Designing a helical minibinder against a DinB family protein

A long, largely oily protein surface poses a problem of fit. Burying nonpolar side chains is favorable, but their shapes must match, and nearby charges still need water or a partner. Here that surface belongs to a DinB family protein, and the binder is a 75-residue, two-helix minibinder.

Target sequence: MRAIFMGFAVALFLSVSSTATDHLENDFKGLFLKHWQVSKDFTLAVAEAMPAESYSFKPNPQEMSFGEMMINLAQSNSDAFARVAGTKELTKPAGNDKQTAIKFLADSFDQCAKDFAITPPERFDKPFDIPEGRQATGLEVLWWAFTDTAHHRGQAEVYLRVKNITPPHYRF

Starting binder: STKSLIKFLITLIITGLMLLAMAKKELKEAIESGEASKEEIQEIKGMIKALTKAHKKHKKLLKRAINRYKVEQNN

All structures and changes in binding are computed, with no measurement to confirm them. Each trial makes substitutions in the template, the best binder so far, and they carry forward only where stated. Residues belong to the binder unless marked as the target's.

1. Problem: What does Leu9Val/Arg68Tyr do, given that neither original residue keeps contact with the target? Solution: The variant is a poorer predicted binder. Tyr68 reaches target Thr137, while Val9 stays out of contact. These contacts do not explain the loss.

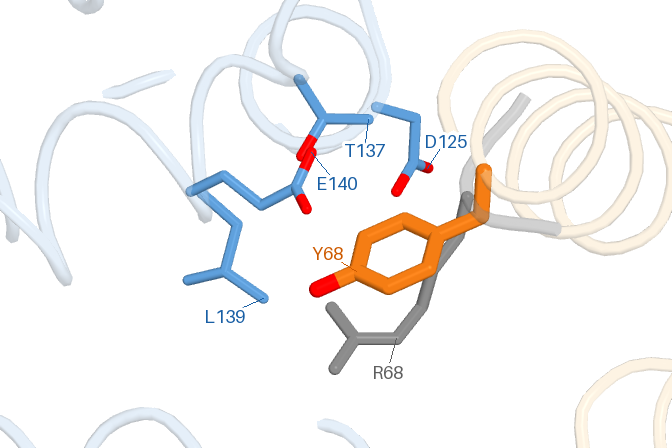
Arg68Tyr near target Asp125, Thr137, Leu139 and Glu140, with the old binder overlaid on the new pose (old side chain gray, new orange, target residues blue). These views use one predicted model apiece and draw its polar contacts as dashes; the discussion ignores those that don't recur across predictions.

2. Problem: Thr15 rests against target Phe13, and Asn67 has no lasting partner. How does Thr15Ile/Asn67Ile fare? Solution: Predicted binding is essentially unchanged. Ile15 meets the same ring and Ile67 finds no partner, suggesting that the threonine hydroxyl is dispensable.

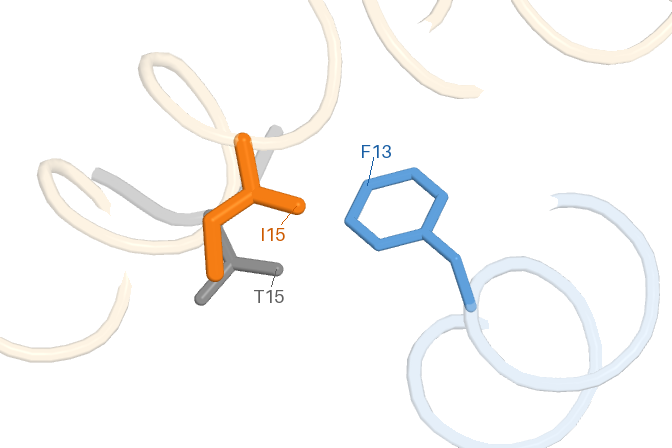
Thr15Ile beside target Phe13.

3. Problem: Ala23 grazes target Met6, Met47 covers target Met6, Gly7 and Val10, and Arg64 forms a salt bridge with target Asp125. What follows from Ala23Asp/Met47Val/Arg64Phe? Solution: The predicted loss is large, and the binder cannot be placed reliably. A charge beside a nonpolar patch, a shorter packing residue and a missing salt bridge could each contribute.

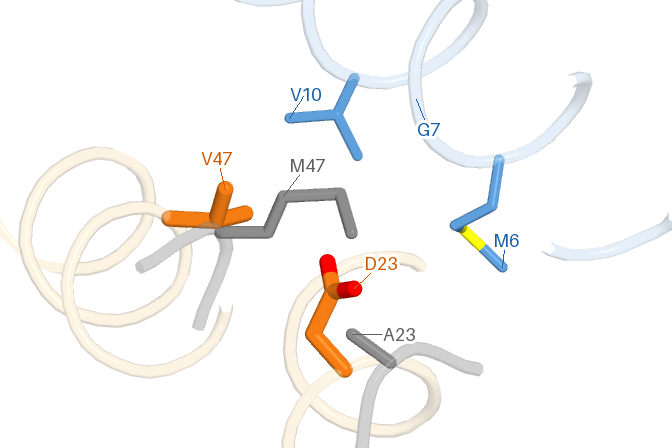
Met47Val and Ala23Asp with target Met6, Gly7 and Val10.

4. Problem: Met47 lies over target Met6, Gly7 and Val10, while Asn67 and Arg68 lack steady partners. What does Met47Gln/Asn67Ile/Arg68Tyr do? Solution: It is predicted to be tolerated, without a clear gain. Gln47 keeps only target Val10, Ile67 stays free, and Tyr68 meets target Phe28 and Leu31. Packing gained at one end may offset packing lost at the other.

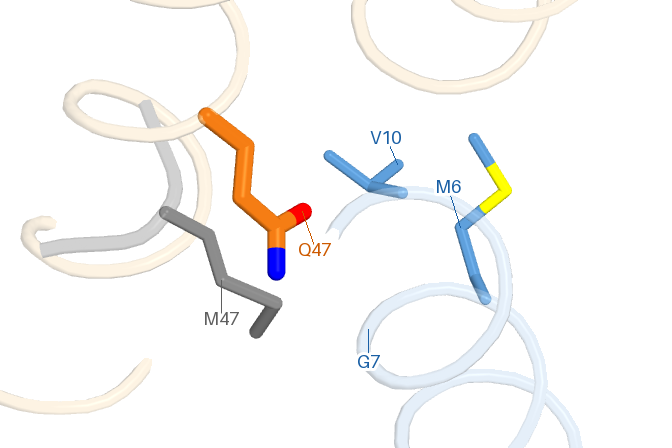
Met47Gln with target Met6, Gly7 and Val10.

5. Problem: Leu5 sits against target Leu24, while Asn67 and Arg68 are unengaged. How does Leu5Ala/Asn67Ile/Arg68Tyr fare? Solution: It is predicted to bind far more tightly and becomes the template. The binder shifts, setting Ala5 against target Leu24 and Phe28, Ile67 against target Leu139, Glu140 and Trp143, and Tyr68 against target Phe28, Phe32 and Leu139. The smaller alanine may let the other two settle onto this mostly hydrophobic patch. Trial 4 shares that pair but also alters Met47, so it does not isolate alanine's role.

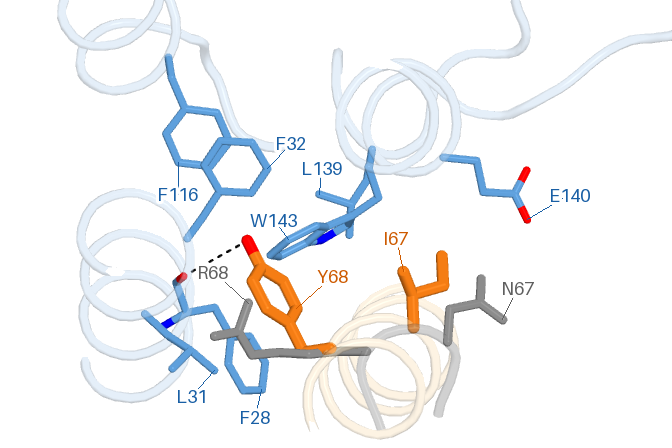
Arg68Tyr and Asn67Ile among target Phe28, Leu31, Phe32, Phe116, Leu139, Glu140 and Trp143, with the old binder overlaid on the new pose.

6. Problem: Leu51 contacts target Val10 and Phe13, and Tyr68 contacts target Phe28, Phe32 and Leu139. What happens when Leu51Tyr/Tyr68Trp enlarges both? Solution: The result is a far poorer predicted binder, with no dependable model of the complex. Either ring may be too bulky for its site.

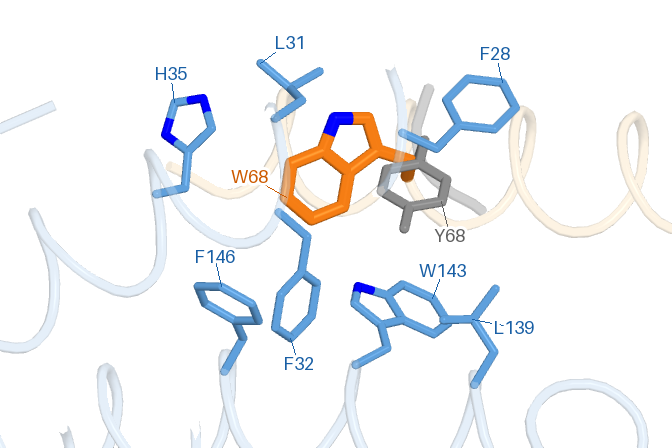
Tyr68Trp with target Phe28, Leu31, Phe32, His35, Leu139, Trp143 and Phe146.

7. Problem: Lys38 has no steady partner, while Tyr68 nestles among target Phe28, Phe32 and Leu139. What comes of Lys38Asp/Tyr68Arg? Solution: The pair is predicted to be very damaging. Arg68 only brushes target Asp27 and Leu31, and both Ala5 and Leu61 leave target Phe28. A charged side chain probably substitutes poorly for a ring in this oily cluster.

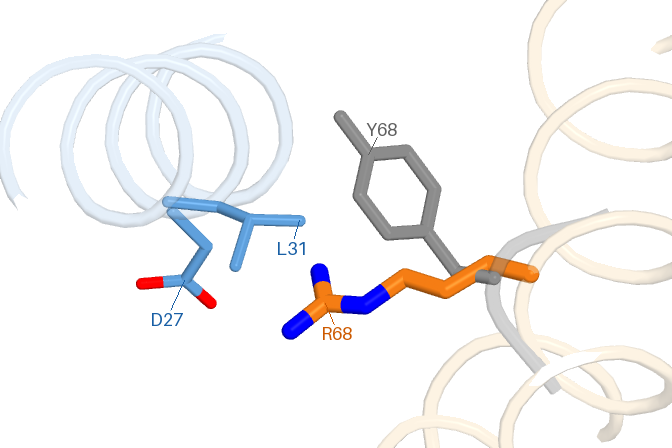
Tyr68Arg near target Asp27 and Leu31, with the old binder overlaid on the new pose.

8. Problem: Thr2 skims target Leu31, and Leu9 now leans on target Leu24. What does Thr2Val/Leu9Val do? Solution: It brings a predicted gain and becomes the template. Val2 packs against target Phe28, while Val9 hardly reaches target Leu24. Tyr68 adds target Phe116, and Val71 adds target Phe146. Trading threonine's hydroxyl for a methyl plausibly suits the aromatic neighbor, though either substitution could be responsible.

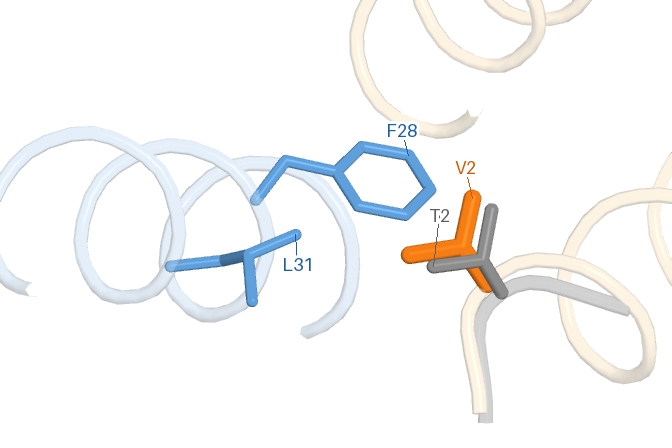
Thr2Val beside target Phe28 and Leu31.

9. Problem: Leu19 touches target Phe13, Glu26 touches target Met6, and Leu51 spans target Val10 and Phe13. How does Leu19Asn/Glu26Leu/Leu51Tyr fare? Solution: A large predicted loss follows, and the binding arrangement is uncertain. Replacing both leucines around target Phe13, one with a polar amide and one with a bulky ring, may disrupt that patch.

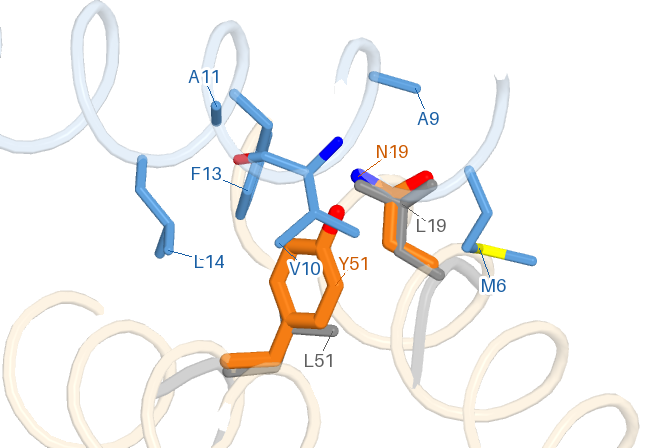
Leu51Tyr and Leu19Asn overlaid on the earlier pose, with target Met6, Ala9, Val10, Ala11, Phe13 and Leu14.

10. Problem: Val9 grazes target Leu24, Leu51 meets target Val10 and Phe13, and Tyr68 meets target Phe28, Phe32, Phe116 and Leu139. What about Val9Tyr/Leu51Trp/Tyr68Asn? Solution: It is predicted to bind far more weakly, and no trustworthy placement emerges. Crowding at position 51 and removal of the ring at 68 are both plausible causes.

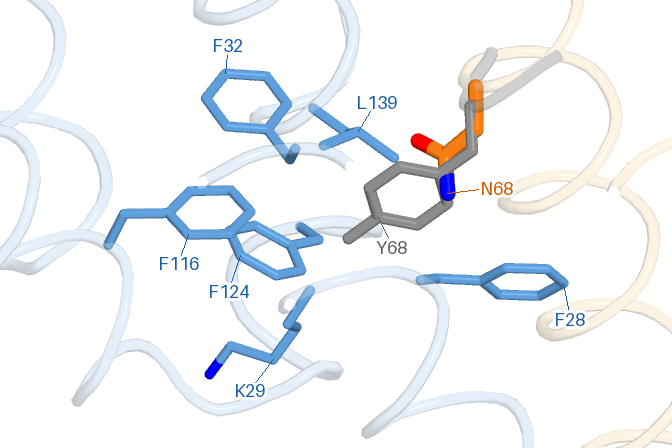
Tyr68Asn overlaid on the earlier pose, with target Phe28, Lys29, Phe32, Phe116, Phe124 and Leu139.

11. Problem: Phe8 covers target Ala20 and Leu24, Thr15 meets target Phe13, and Glu72 brushes target Leu31 and His35. What does Phe8Leu/Thr15Val/Glu72Pro do? Solution: This is a much poorer predicted binder. Leu8 retains only target Leu24, Val15 stays on target Phe13, and Pro72 has no steady partner. Reduced coverage at position 8 may matter, as may proline's tendency to disrupt helices.

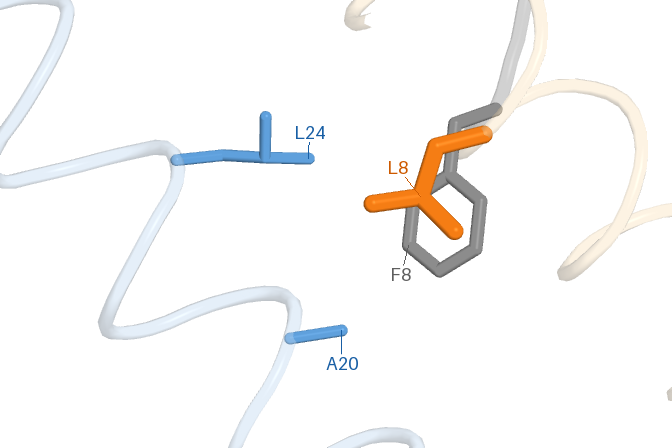
Phe8Leu beside target Ala20 and Leu24.

12. Problem: Glu26 rests on target Met6, while Arg64 forms salt bridges with target Glu25 and Asp125 and lies along target Phe124 and Leu139. What follows from Glu26Arg/Arg64Ala? Solution: The substitutions are predicted to be severely damaging, leaving no reliable complex. Alanine offers neither arginine's charge nor its reach, a likely cause, although the charge reversal at 26 may contribute.

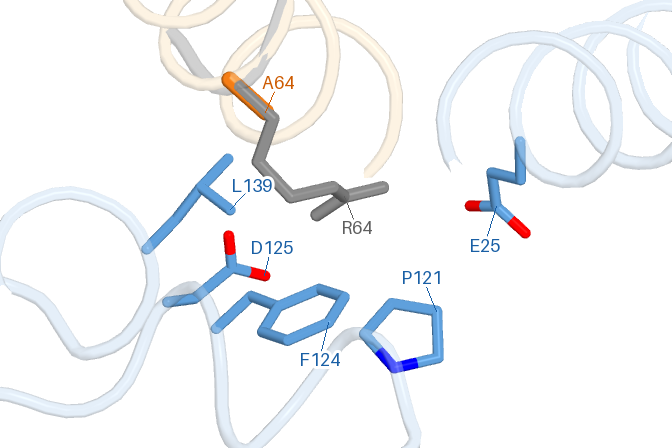
Arg64Ala overlaid on the earlier pose, with target Glu25, Pro121, Phe124, Asp125 and Leu139.

13. Problem: Lys57 skims target Thr21 and Asp22, Tyr68 occupies the target's phenylalanine cluster, and Lys70 lies against target Trp143. How does Lys57Gln/Tyr68Trp/Lys70Trp fare? Solution: There is a large predicted loss. Gln57 and Trp70 hold no contacts, and Trp68 meets target Phe28, Leu31 and Phe32 but misses target Phe116 and Leu139. The larger ring may not seat as deeply as tyrosine.

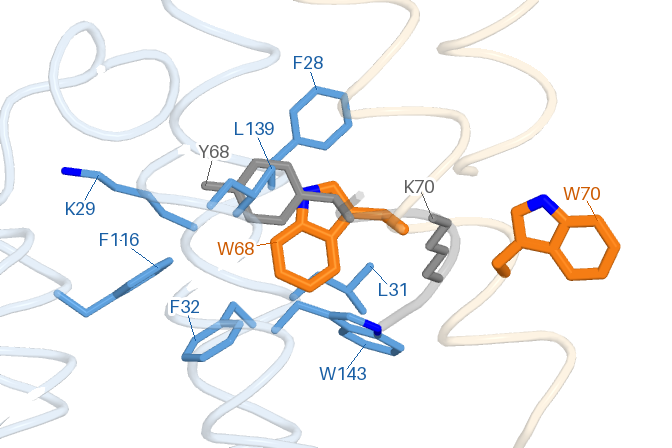
Tyr68Trp and Lys70Trp with target Phe28, Lys29, Leu31, Phe32, Phe116, Leu139 and Trp143.

14. Problem: Glu26 contacts target Met6, and Lys60 contacts target Asp125. What does Glu26Leu/Lys60Arg do? Solution: The variant is predicted to bind more weakly. Leu26 spreads over target Arg2, Ala3 and Met6, and Arg60 stays against target Asp125. However, Tyr68, Lys70 and Val71 lose target Phe116, Trp143 and Phe32, respectively, which may outweigh the local gain in packing.

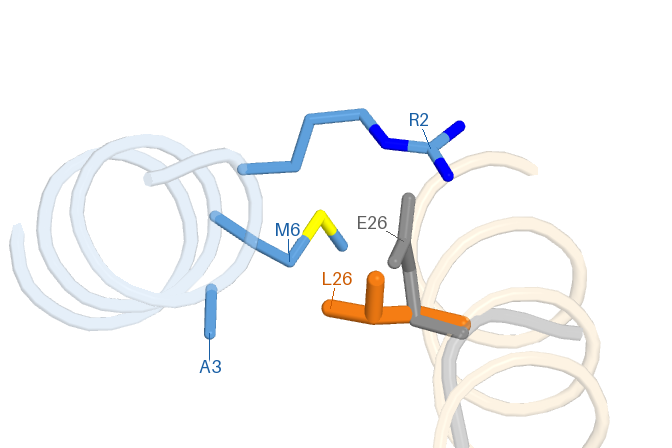
Glu26Leu beside target Arg2, Ala3 and Met6.

15. Problem: Ala65 abuts target Phe28, and Ile67 sits among target Leu139, Glu140 and Trp143. What comes of Ala65Phe/Ile67His? Solution: It makes a far poorer predicted binder. Phe65 touches target Leu24 and Phe28, but Ala5 and Leu61 lose the latter, and His67 merely grazes target Trp143. Phenylalanine may wedge the surfaces apart, while the more polar histidine may fit less well than isoleucine.

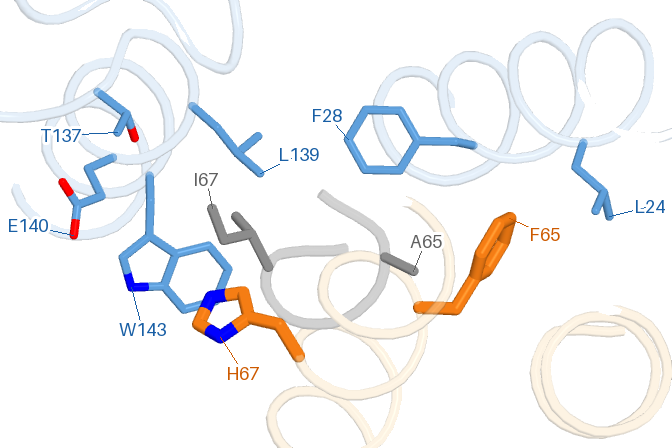
Ile67His and Ala65Phe with target Leu24, Phe28, Thr137, Leu139, Glu140 and Trp143.

16. Problem: Leu19 leans on target Phe13, and Ala50 just reaches target Leu14. What about Leu19Tyr/Ala50Ser? Solution: Predicted binding stays about level. Tyr19 covers target Ala9, Val10 and Phe13, while Ser50 still brushes target Leu14. Position 19 seems to have room for a ring, though the pair brings no net benefit.

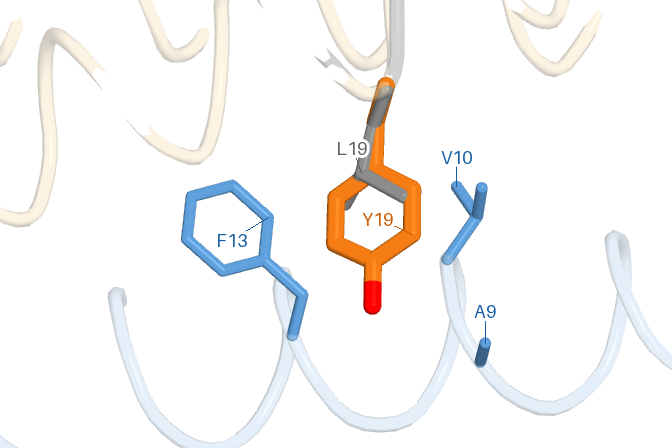
Leu19Tyr beside target Ala9, Val10 and Phe13.

17. Problem: Ala5 touches target Phe28, and Leu51 touches target Val10 and Phe13. How does Ala5Leu/Leu51Ile fare? Solution: The outcome is a predicted loss. Leu5 contacts target Leu24, Asp27 and Phe28, but Ile51 loses target Phe13 and Leu12 leaves target Ser17. Extra bulk at 5 or altered branching at 51 could disturb the fit.

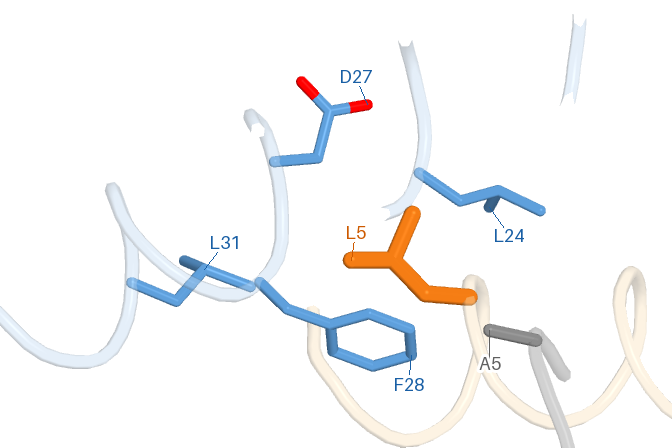
Ala5Leu with target Leu24, Asp27, Phe28 and Leu31.

18. Problem: Ala50 grazes target Leu14, Tyr68 sits in the target's phenylalanine cluster, and the terminal Asn75 meets target His35 and Phe146. What does Ala50Trp/Tyr68Met/Asn75Glu do? Solution: It is predicted to bind much more weakly. Trp50 packs against target Leu14, but Met68 reaches only target Phe28 and Leu31, and Glu75 keeps only target His35. Flexible methionine probably cannot reproduce the ring's packing, though its effect is not isolated.

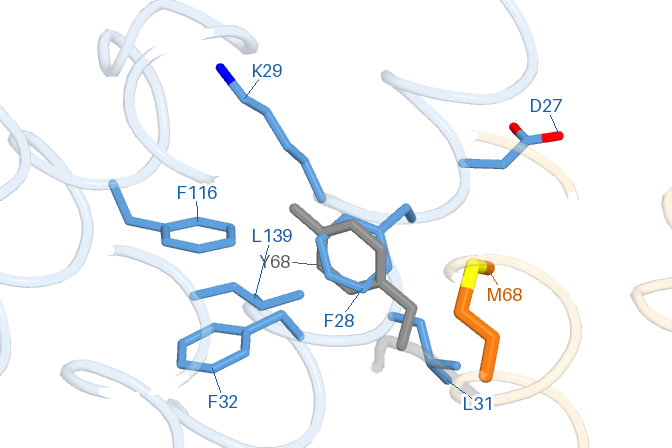
Tyr68Met with target Asp27, Phe28, Lys29, Leu31, Phe32, Phe116 and Leu139.

The best design is the template from trial 8. It carries Thr2Val/Leu5Ala/Leu9Val/Asn67Ile/Arg68Tyr and is a far better predicted binder than the start, with a confidently modelled interface.

Final binder: SVKSAIKFVITLIITGLMLLAMAKKELKEAIESGEASKEEIQEIKGMIKALTKAHKKHKKLLKRAIIYYKVEQNN

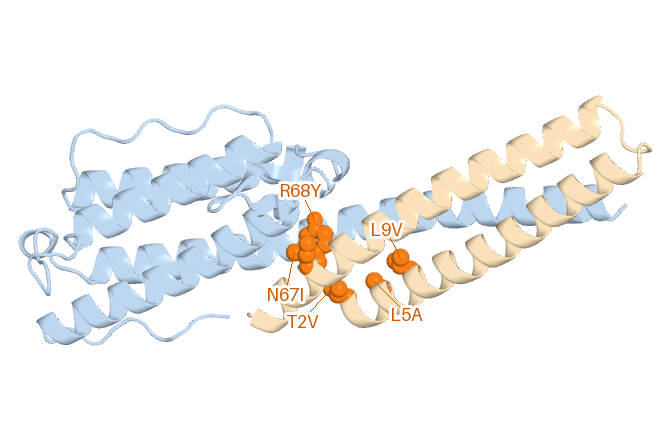
The final complex, with the target pale blue, the binder pale orange and side chains that differ from the start as orange spheres.

For this target, the predictions favor closely fitted nonpolar packing at two patches. At the first, they favor tyrosine at 68 against target Phe28, Phe32, Phe116 and Leu139, with aliphatic Ile67 and Val71 beside target Trp143, and compact Val2, Ala5 and Ala65 around target Phe28. At the second, Met47 and Leu51 cover the stretch from target Met6 to Phe13, where positions 15 and 19 appear more permissive. Between the patches, the model has Phe8 covering target Ala20 and Leu24, His58 hydrogen bonding to target Ser17, and the long, positive Arg64 pairing with target Glu25 and Asp125.

Because substitutions come in groups, advice about any single position is an inference. The predictions argue against replacing Tyr68, Arg64 or Leu51, adding bulk at 5 or 65, and putting proline in the second helix. They also discourage gaining local contacts at the expense of packing on the target's aromatic cluster.